The target was a phage head-tail adapter protein.

Target sequence: MALKAYRETLNDGFLQYGYKKTERSEEGKRIGEKFHEEGKLAYKVMSLRDSDYKVVGVLTTGLDVKVKTLYPPSFRKINKNKLKVLIDGIEYDVIKADHDSNKQYLFFYLQQAVKSRE

Starting nanobody, numbered sequentially along the chain: QVQLQESGGGLVQAGGSLRLSCAASGSTFSDYSMGWYRQAPGKQRELVAVIYDDNPMYADSVKGRFTISRDNAKNTVYLQMDSLRPEDTAVYYCNAKNRYNLLISYWGQGTQVTVSS

Predicted starting complex, target first:
């Protein structure tokens, strides 16, 4: 097999992944949220298939986009609870983060957190 | 619809500099993430740099040598290429990707950059 055939180009842009953390006043009052980046990755947008909706639950109807990235070694230690992704400043909830058997690629199943721009 | 026109390509010696421009016309510039890609002969097109608002990001191969910027008043994106190497030889393409629908993007026709040794 040609090495070039296994090295997919992930060319659709860069994403940031991380967490939203509550910001509080000195009195402990909630004043907002701020994104705290854990890493950046080049990505490729994947076509959504019927099986992808099955993976995240057909009845949620919230799957907006699936993206493929390289699997960064540091991702093995990432707490996936409440993980967020930013793409071009637009926030997505990570419904599922999955990988291939060899941990060469990471797949994010994403739902846009706020659709107010529509 | 967004229409993109690249300019600024040419022949330059290794170690030299070029500045590419991409003029955009059509819808709101702020709704798009603007980018530069390149394709060398026999290779796949690769992402070079991208900018949304004032937030640039770069491929590792060009960090520290290339700078992407935008001028919102002129609806134009720039790629300043410094310390050019023969391996930077490629057709450079401008790209506009809709920030709110990642399936919508537009491409320019490309501008040739040739770096001689």
């Amino acid at each position: 097999m040609a090495l070039k055939a296994y090295r997919e180009t992930l060319n659709d842009g860069f994403l940031q992944y991380g967490y939203k953390k509550t910001e509080r006043s000195e009195e402990g009052k909630r004043i907002g949220e701020k994104f705290h980046e854990e890493g950046k990755l080049a990505y490729k947008v994947m076509s959504l298939r019927d099986s992808d909706y099955k993976v995240v639950g057909v009845l949620t109807t919230g799957l907006d986009v699936k993206v493929k990235t390289l699997y960064p070694p540091s991702f093995r230690k990432i707490n996936k609870n409440k993980l967020k992704v930013l793409i071009d400043g637009i926030e997505y909830d990570v419904i599922k983060a999955d990988h291939d058997s060899n941990k060469q690629y990471l797949f994010f199943y994403l739902q846009q957190a706020v659709k107010s721009r529509e | 619809q967004v229409q993109l026109q690249e300019s600024g390509g040419g022949l330059v010696q290794a170690g030299g500099s070029l500045r590419l421009s991409c003029a955009a016309s059509g819808s709101t510039f702020s709704d798009y993430s603007m980018g530069w890609y390149r394709q060398a002969p026999g290779k796949q097109r690769e992402l070079v740099a991208v900018i949304y608002d004032d937030n640039p990001m770069y491929a590792d191969s060009v960090k520290g040598r290339f700078t992407i910027s935008r001028d919102n008043a002129k609806n134009t994106v720039y790629l300043q290429m410094d310390s050019l190497r023969p391996e930077d030889t490629a057709v450079y393409y401008c790209n506009a990707k809709n920030r709110y629908n990642l399936l919508i993007s537009y491409w320019g026709q490309g501008t040739q950059v040739t770096v001689s040794s």

None of these binders was made or assayed, so every structure and binding effect is a prediction.

## Variant 1: position 59

Changing the binder's Ala59 to Val, in CDR2, left predicted binding about the same. Both side chains only grazed target Phe14, so the extra bulk apparently added little. The starting nanobody remained the working design.

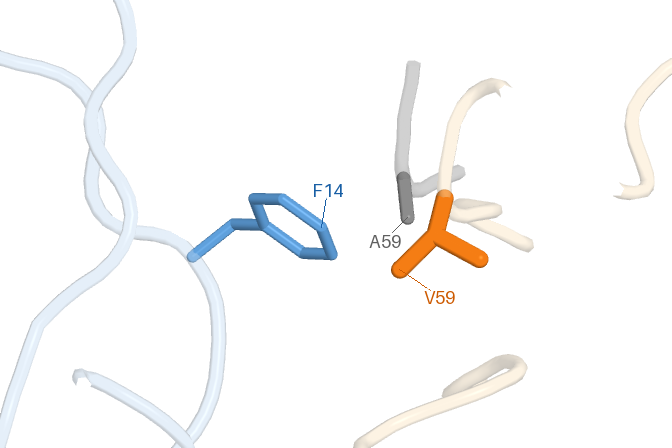
Ala59 to Val beside target Phe14, with the old side chain gray, the new one orange and the target blue. The close-ups each come from a single predicted structure, whose polar contacts are dashed; the text counts only contacts that most of the models share.

## Variant 2: position 52

Tyr52 to Asn, in CDR2, was a predicted loss and was dropped. Tyrosine had rested against target Asp88 and Gly89, both in a loop. Asparagine stayed against Asp88 and hydrogen-bonded to its backbone, but no longer reached Gly89. An added hydrogen bond thus did not guarantee improvement.

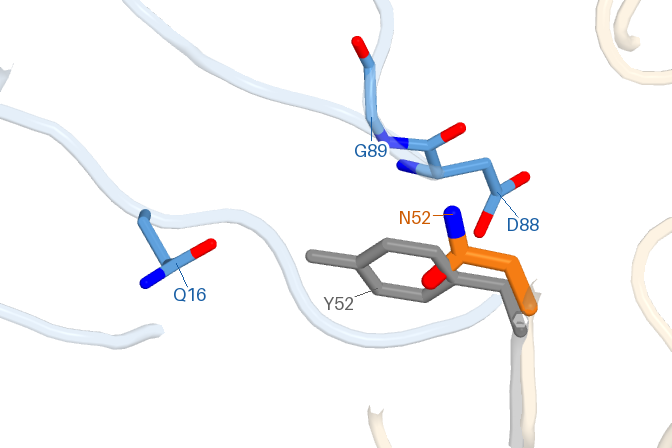
Tyr52 to Asn, with target Gln16, Asp88 and Gly89.

## Variant 3: position 102

Leu102 to Ile, in CDR3, was equivalent by the score and was not kept. Isoleucine preserved leucine's contacts with target Val45 and Ile87 and also reached Tyr43 and Val65. However, binder Leu47 lost its backbone hydrogen bond to target Asn11, possibly offsetting the broader packing.

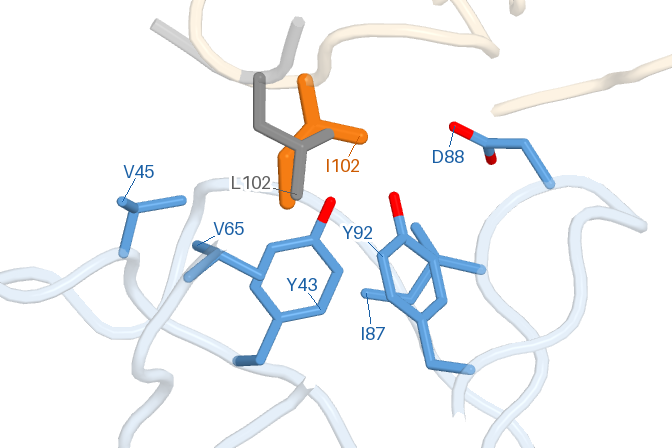
Leu102 to Ile among target Tyr43, Val45, Val65 and Ile87.

## Variant 4: positions 33 and 100

Ser33 to Asn in CDR1, with Tyr100 to Gln in CDR3, gave a large predicted loss. Serine had hydrogen-bonded to target Asp88, while tyrosine lay against target Ile90 and Arg117. The variant could not be placed reliably on the target and was discarded; this pair alone could not separate the two effects.

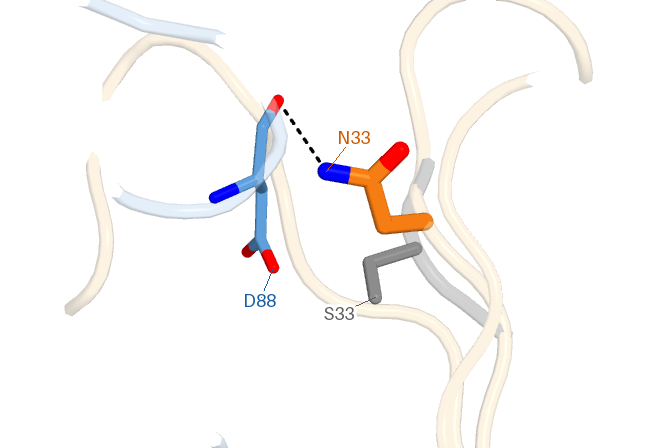
Ser33 to Asn beside target Asp88.

## Variant 5: positions 33 and 59

Combining Ser33 to Met with Ala59 to Leu made the nanobody far less likely to bind, by the model. No dependable complex emerged, and neither substitution was retained. Methionine cannot reproduce serine's hydrogen bond to target Asp88, but leucine near target Phe14 may also have contributed.

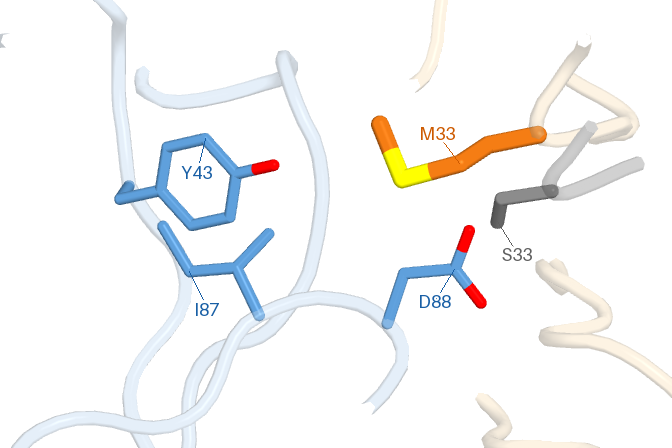
Ser33 to Met, with target Tyr43, Ile87 and Asp88.

## Variant 6: position 33

Ser33 to Asn alone was far inferior by the score, so serine stayed. This substitution sufficed for a loss like that of variant 4, leaving the effect of Gln100 unknown. Asparagine can also donate hydrogen bonds, but the binding geometry was too uncertain to show why it could not replace serine at target Asp88.

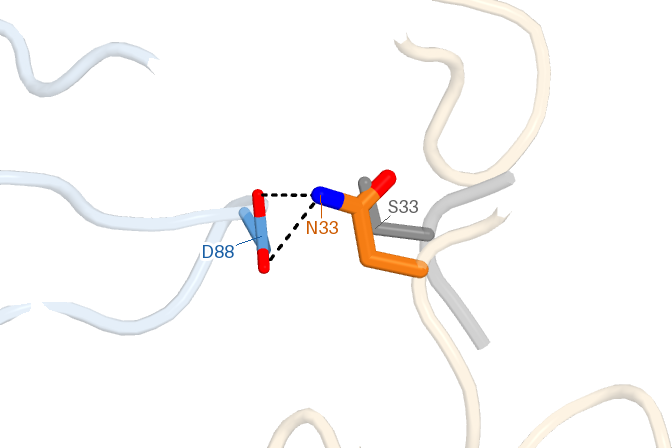
The single substitution Ser33 to Asn near target Asp88.

## Variant 7: position 59

Ala59 to Gly was predicted to be neutral and was not adopted. Contact with target Phe14 remained marginal. Binder Tyr52 gained a hydrogen bond to the backbone of target Gly89, while binder Leu47 lost its bond to target Asn11, perhaps an even trade.

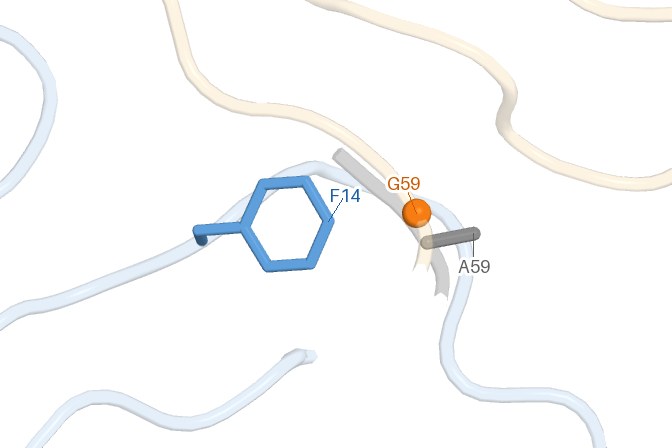
Ala59 to Gly beside target Phe14.

## Variant 8: position 52

With Tyr52 to Trp, expected binding hardly moved, and the working design stood. The larger ring lay against target Asp88 and Gly89 just as tyrosine had, finding no new partner.

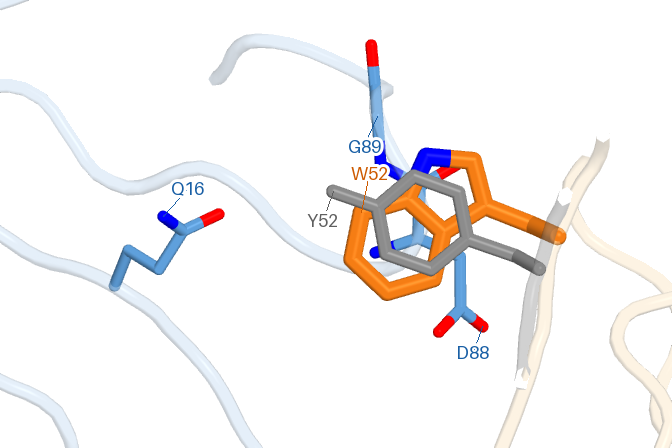
Tyr52 to Trp, with target Gln16, Asp88 and Gly89.

## Variant 9: position 99

Arg99 to Glu, in CDR3, was predicted to diminish binding sharply and was rejected. Arginine had leaned on target Asp88 and hydrogen-bonded to its backbone. Glutamate's side chain cannot donate such a bond and brings negative charge toward an acidic residue. Repulsion is plausible, though no trustworthy structure of the complex was obtained.

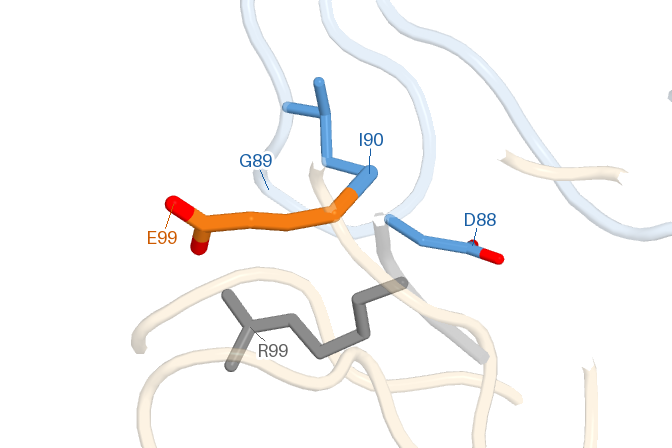
Arg99 to Glu near target Asp88, Gly89 and Ile90.

## Variant 10: position 31

Asp31 to Gln, in CDR1, made no clear difference to the score and was left behind. Aspartate had only brushed target Arg117, and glutamine made no persistent contact, suggesting a peripheral position.

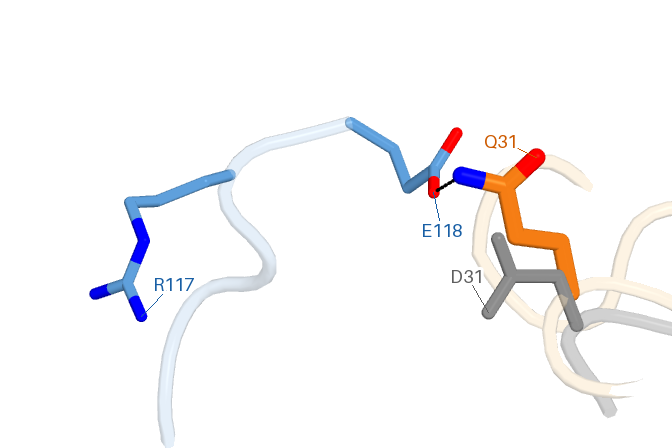
Asp31 to Gln, with target Arg117 and Glu118.

## Variant 11: position 102

The Leu102 to Asp variant was expected to be a much weaker binder, so leucine remained. It had nestled against target Val45 and Ile87, whereas the aspartate variant found no convincing placement. Since isoleucine was tolerated, the likely problem was the cost of burying a charge against hydrophobic side chains.

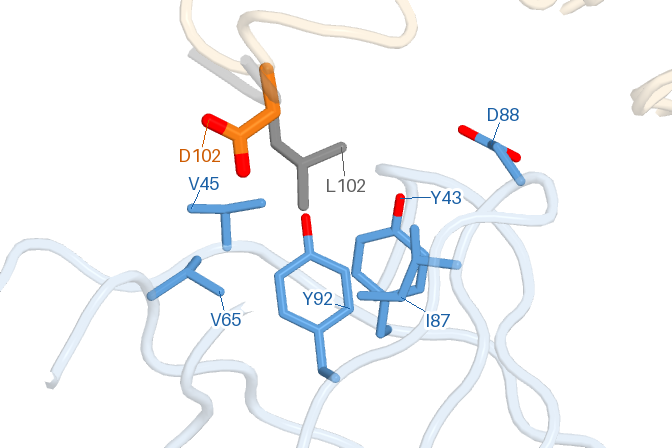
Leu102 to Asp, overlaid on the working design's pose, near target Tyr43, Val45, Val65 and Ile87.

## Variant 12: positions 58 and 103

Tyr58 to Ile in CDR2, with Leu103 to Val in CDR3, scored about level with the working design, which was retained. Residue 58 skimmed target Phe14 either way. The shorter valine loosened leucine's contact with target Val45, at no evident net cost.

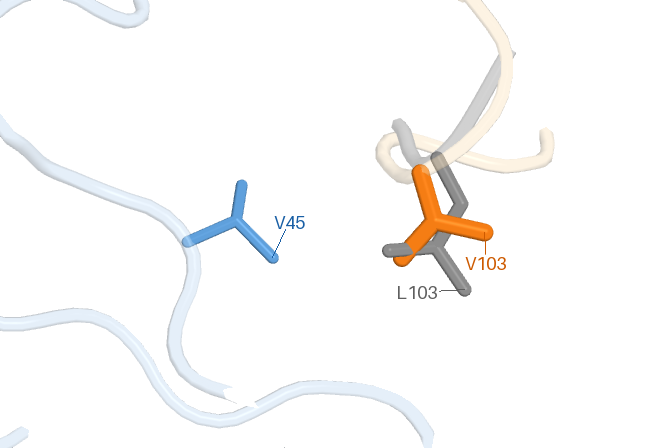
Leu103 to Val beside target Val45.

## Variant 13: position 58

Tyr58 to Leu brought neither a predicted gain nor a loss and was set aside. Like tyrosine, leucine made only glancing contact with target Phe14, so the aromatic ring seemed dispensable.

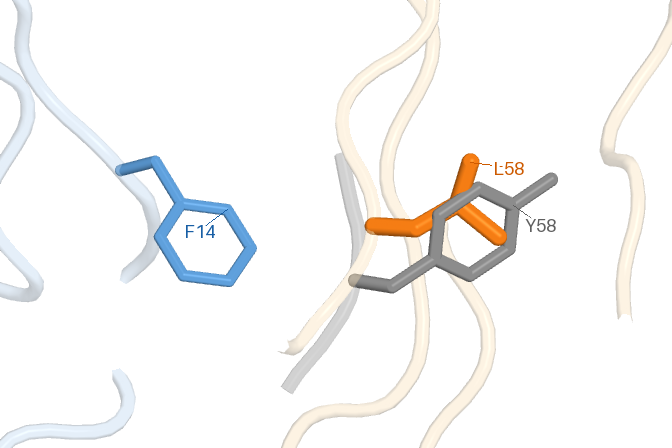
Tyr58 to Leu beside target Phe14.

## Variant 14: positions 33 and 103

Ser33 to Val together with Leu103 to Arg was inferior by the score and went no further. Valine still touched target Asp88 but lacked serine's hydrogen bond, and arginine only grazed target Val45 and Leu48. Binder Arg99 also shifted its packing from target Asp88 to Ile90. Either substitution could have been responsible.

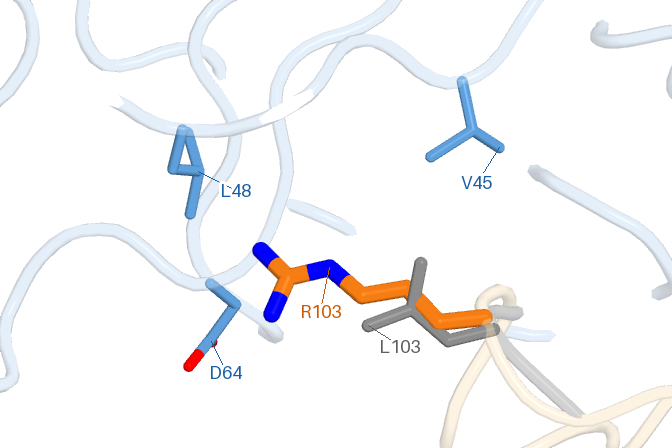
Leu103 to Arg, with target Val45, Leu48 and Asp64.

## Variant 15: position 97

Lys97 to Asn, in CDR3, was predicted to diminish binding, and lysine was kept. Both residues hydrogen-bonded to the backbone of target Asp12. The shorter, neutral asparagine, however, gave up a hydrogen bond to target Tyr43 and a salt bridge with Asp88, which probably explained the loss.

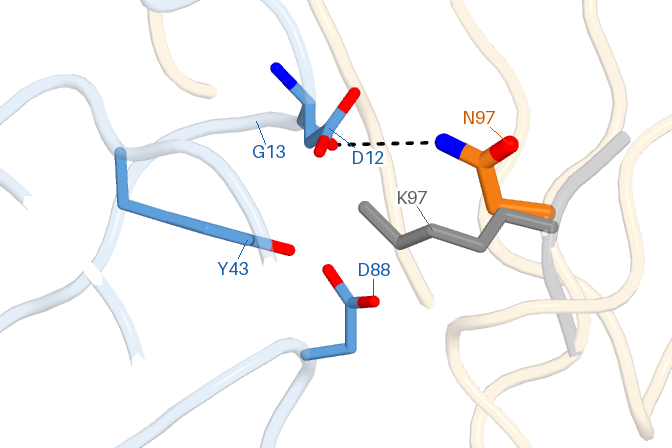
Lys97 to Asn among target Asp12, Gly13, Tyr43 and Asp88.

## Variant 16: positions 30 and 52

Ser30 to Asp in CDR1, paired with Tyr52 to Ala, was a predicted gain, and both entered the working design. Residue 30 had no lasting target contact before or after. Alanine retained contact with target Asp88 but not Gly89, and binder Lys97 now packed against target Asp12.

Removing the ring may have let the surfaces settle differently. Yet asparagine had also been smaller than tyrosine and had fared worse. The contacts did not clearly explain the gain, and neither substitution could be credited alone.

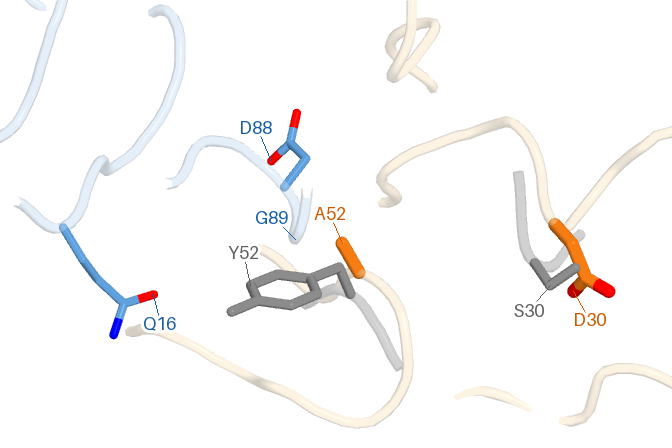
Tyr52 to Ala and Ser30 to Asp, with target Gln16, Asp88 and Gly89.

## Variant 17: position 33

Ser33 to Arg was predicted to boost binding over the new working design and was carried forward. Arginine stayed against target Asp88, exchanging serine's hydrogen bond there for one to the backbone of target Asp12. Binder Lys97 lost its own bond to that backbone.

A long, positive side chain may suit these two acidic residues in a way that neutral asparagine, methionine and valine could not. Those were tested before Asp30 and Ala52 arrived, however, so the surroundings may also have mattered.

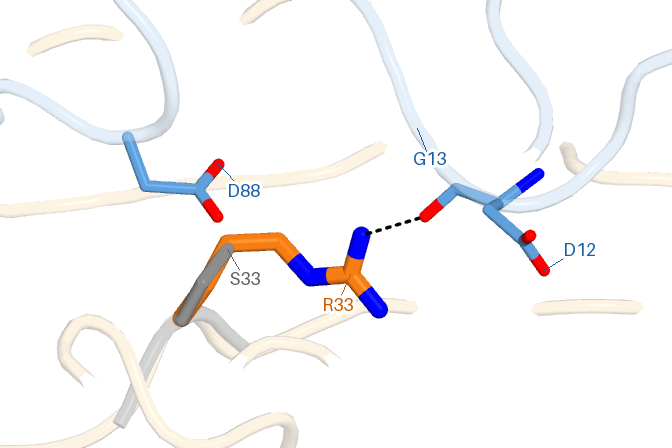
Ser33 to Arg, with target Asp12, Gly13 and Asp88.

## Variant 18: positions 55 and 97

Asn55 to Ser in CDR2, with Lys97 to Arg, left the nanobody about as likely to bind, by the model, and neither was adopted. Where lysine had simply rested against target Asp12, arginine added a salt bridge and a hydrogen bond to its backbone. Possibly balancing this, residue 55 lost a faint contact with target Gln16, and binder Leu47 lost its bond to target Asn11.

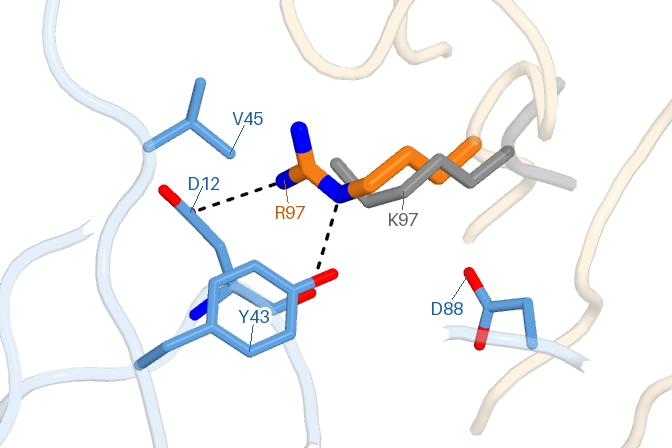
Lys97 to Arg among target Asp12, Tyr43, Val45 and Asp88.

## What the predictions favor

Variant 17 was best overall, carrying Ser30 to Asp, Ser33 to Arg and Tyr52 to Ala. It was far superior to the start by the score, although its modelled interface was only moderately confident.

Final sequence: QVQLQESGGGLVQAGGSLRLSCAASGSTFDDYRMGWYRQAPGKQRELVAVIADDNPMYADSVKGRFTISRDNAKNTVYLQMDSLRPEDTAVYYCNAKNRYNLLISYWGQGTQVTVSS

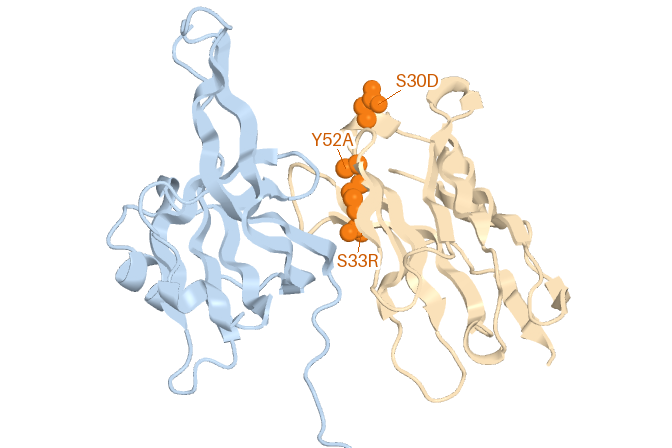
The final complex, with the target pale blue, the binder pale orange and the changed side chains as orange spheres.

In the final model, framework residues Tyr37, Gln44, Arg45 and Leu47 hydrogen-bonded to the target loop bearing Thr9 and Asn11, while binder Leu47, Val50 and Met57 covered target Phe14. None was varied, so their preferences remain untested.

Around target Asp12 and Asp88, the predictions favor long, positive binder side chains: arginine at 33 and 99, and lysine or arginine at 97. They also favor Ala52 together with Asp30, the only setting in which Arg33 was tried. Against target Val45 and Ile87, they favor a hydrophobic leucine or isoleucine at binder position 102, with neighboring Tyr100 resting on target Ile90 and Leu103 on target Val45. Binder positions 31, 55, 58 and 59 offered little with the residues tried.

The predictions argue against acidic residues at binder positions 99 and 102 and, at least in the starting background, against asparagine at 33, 52 or 97.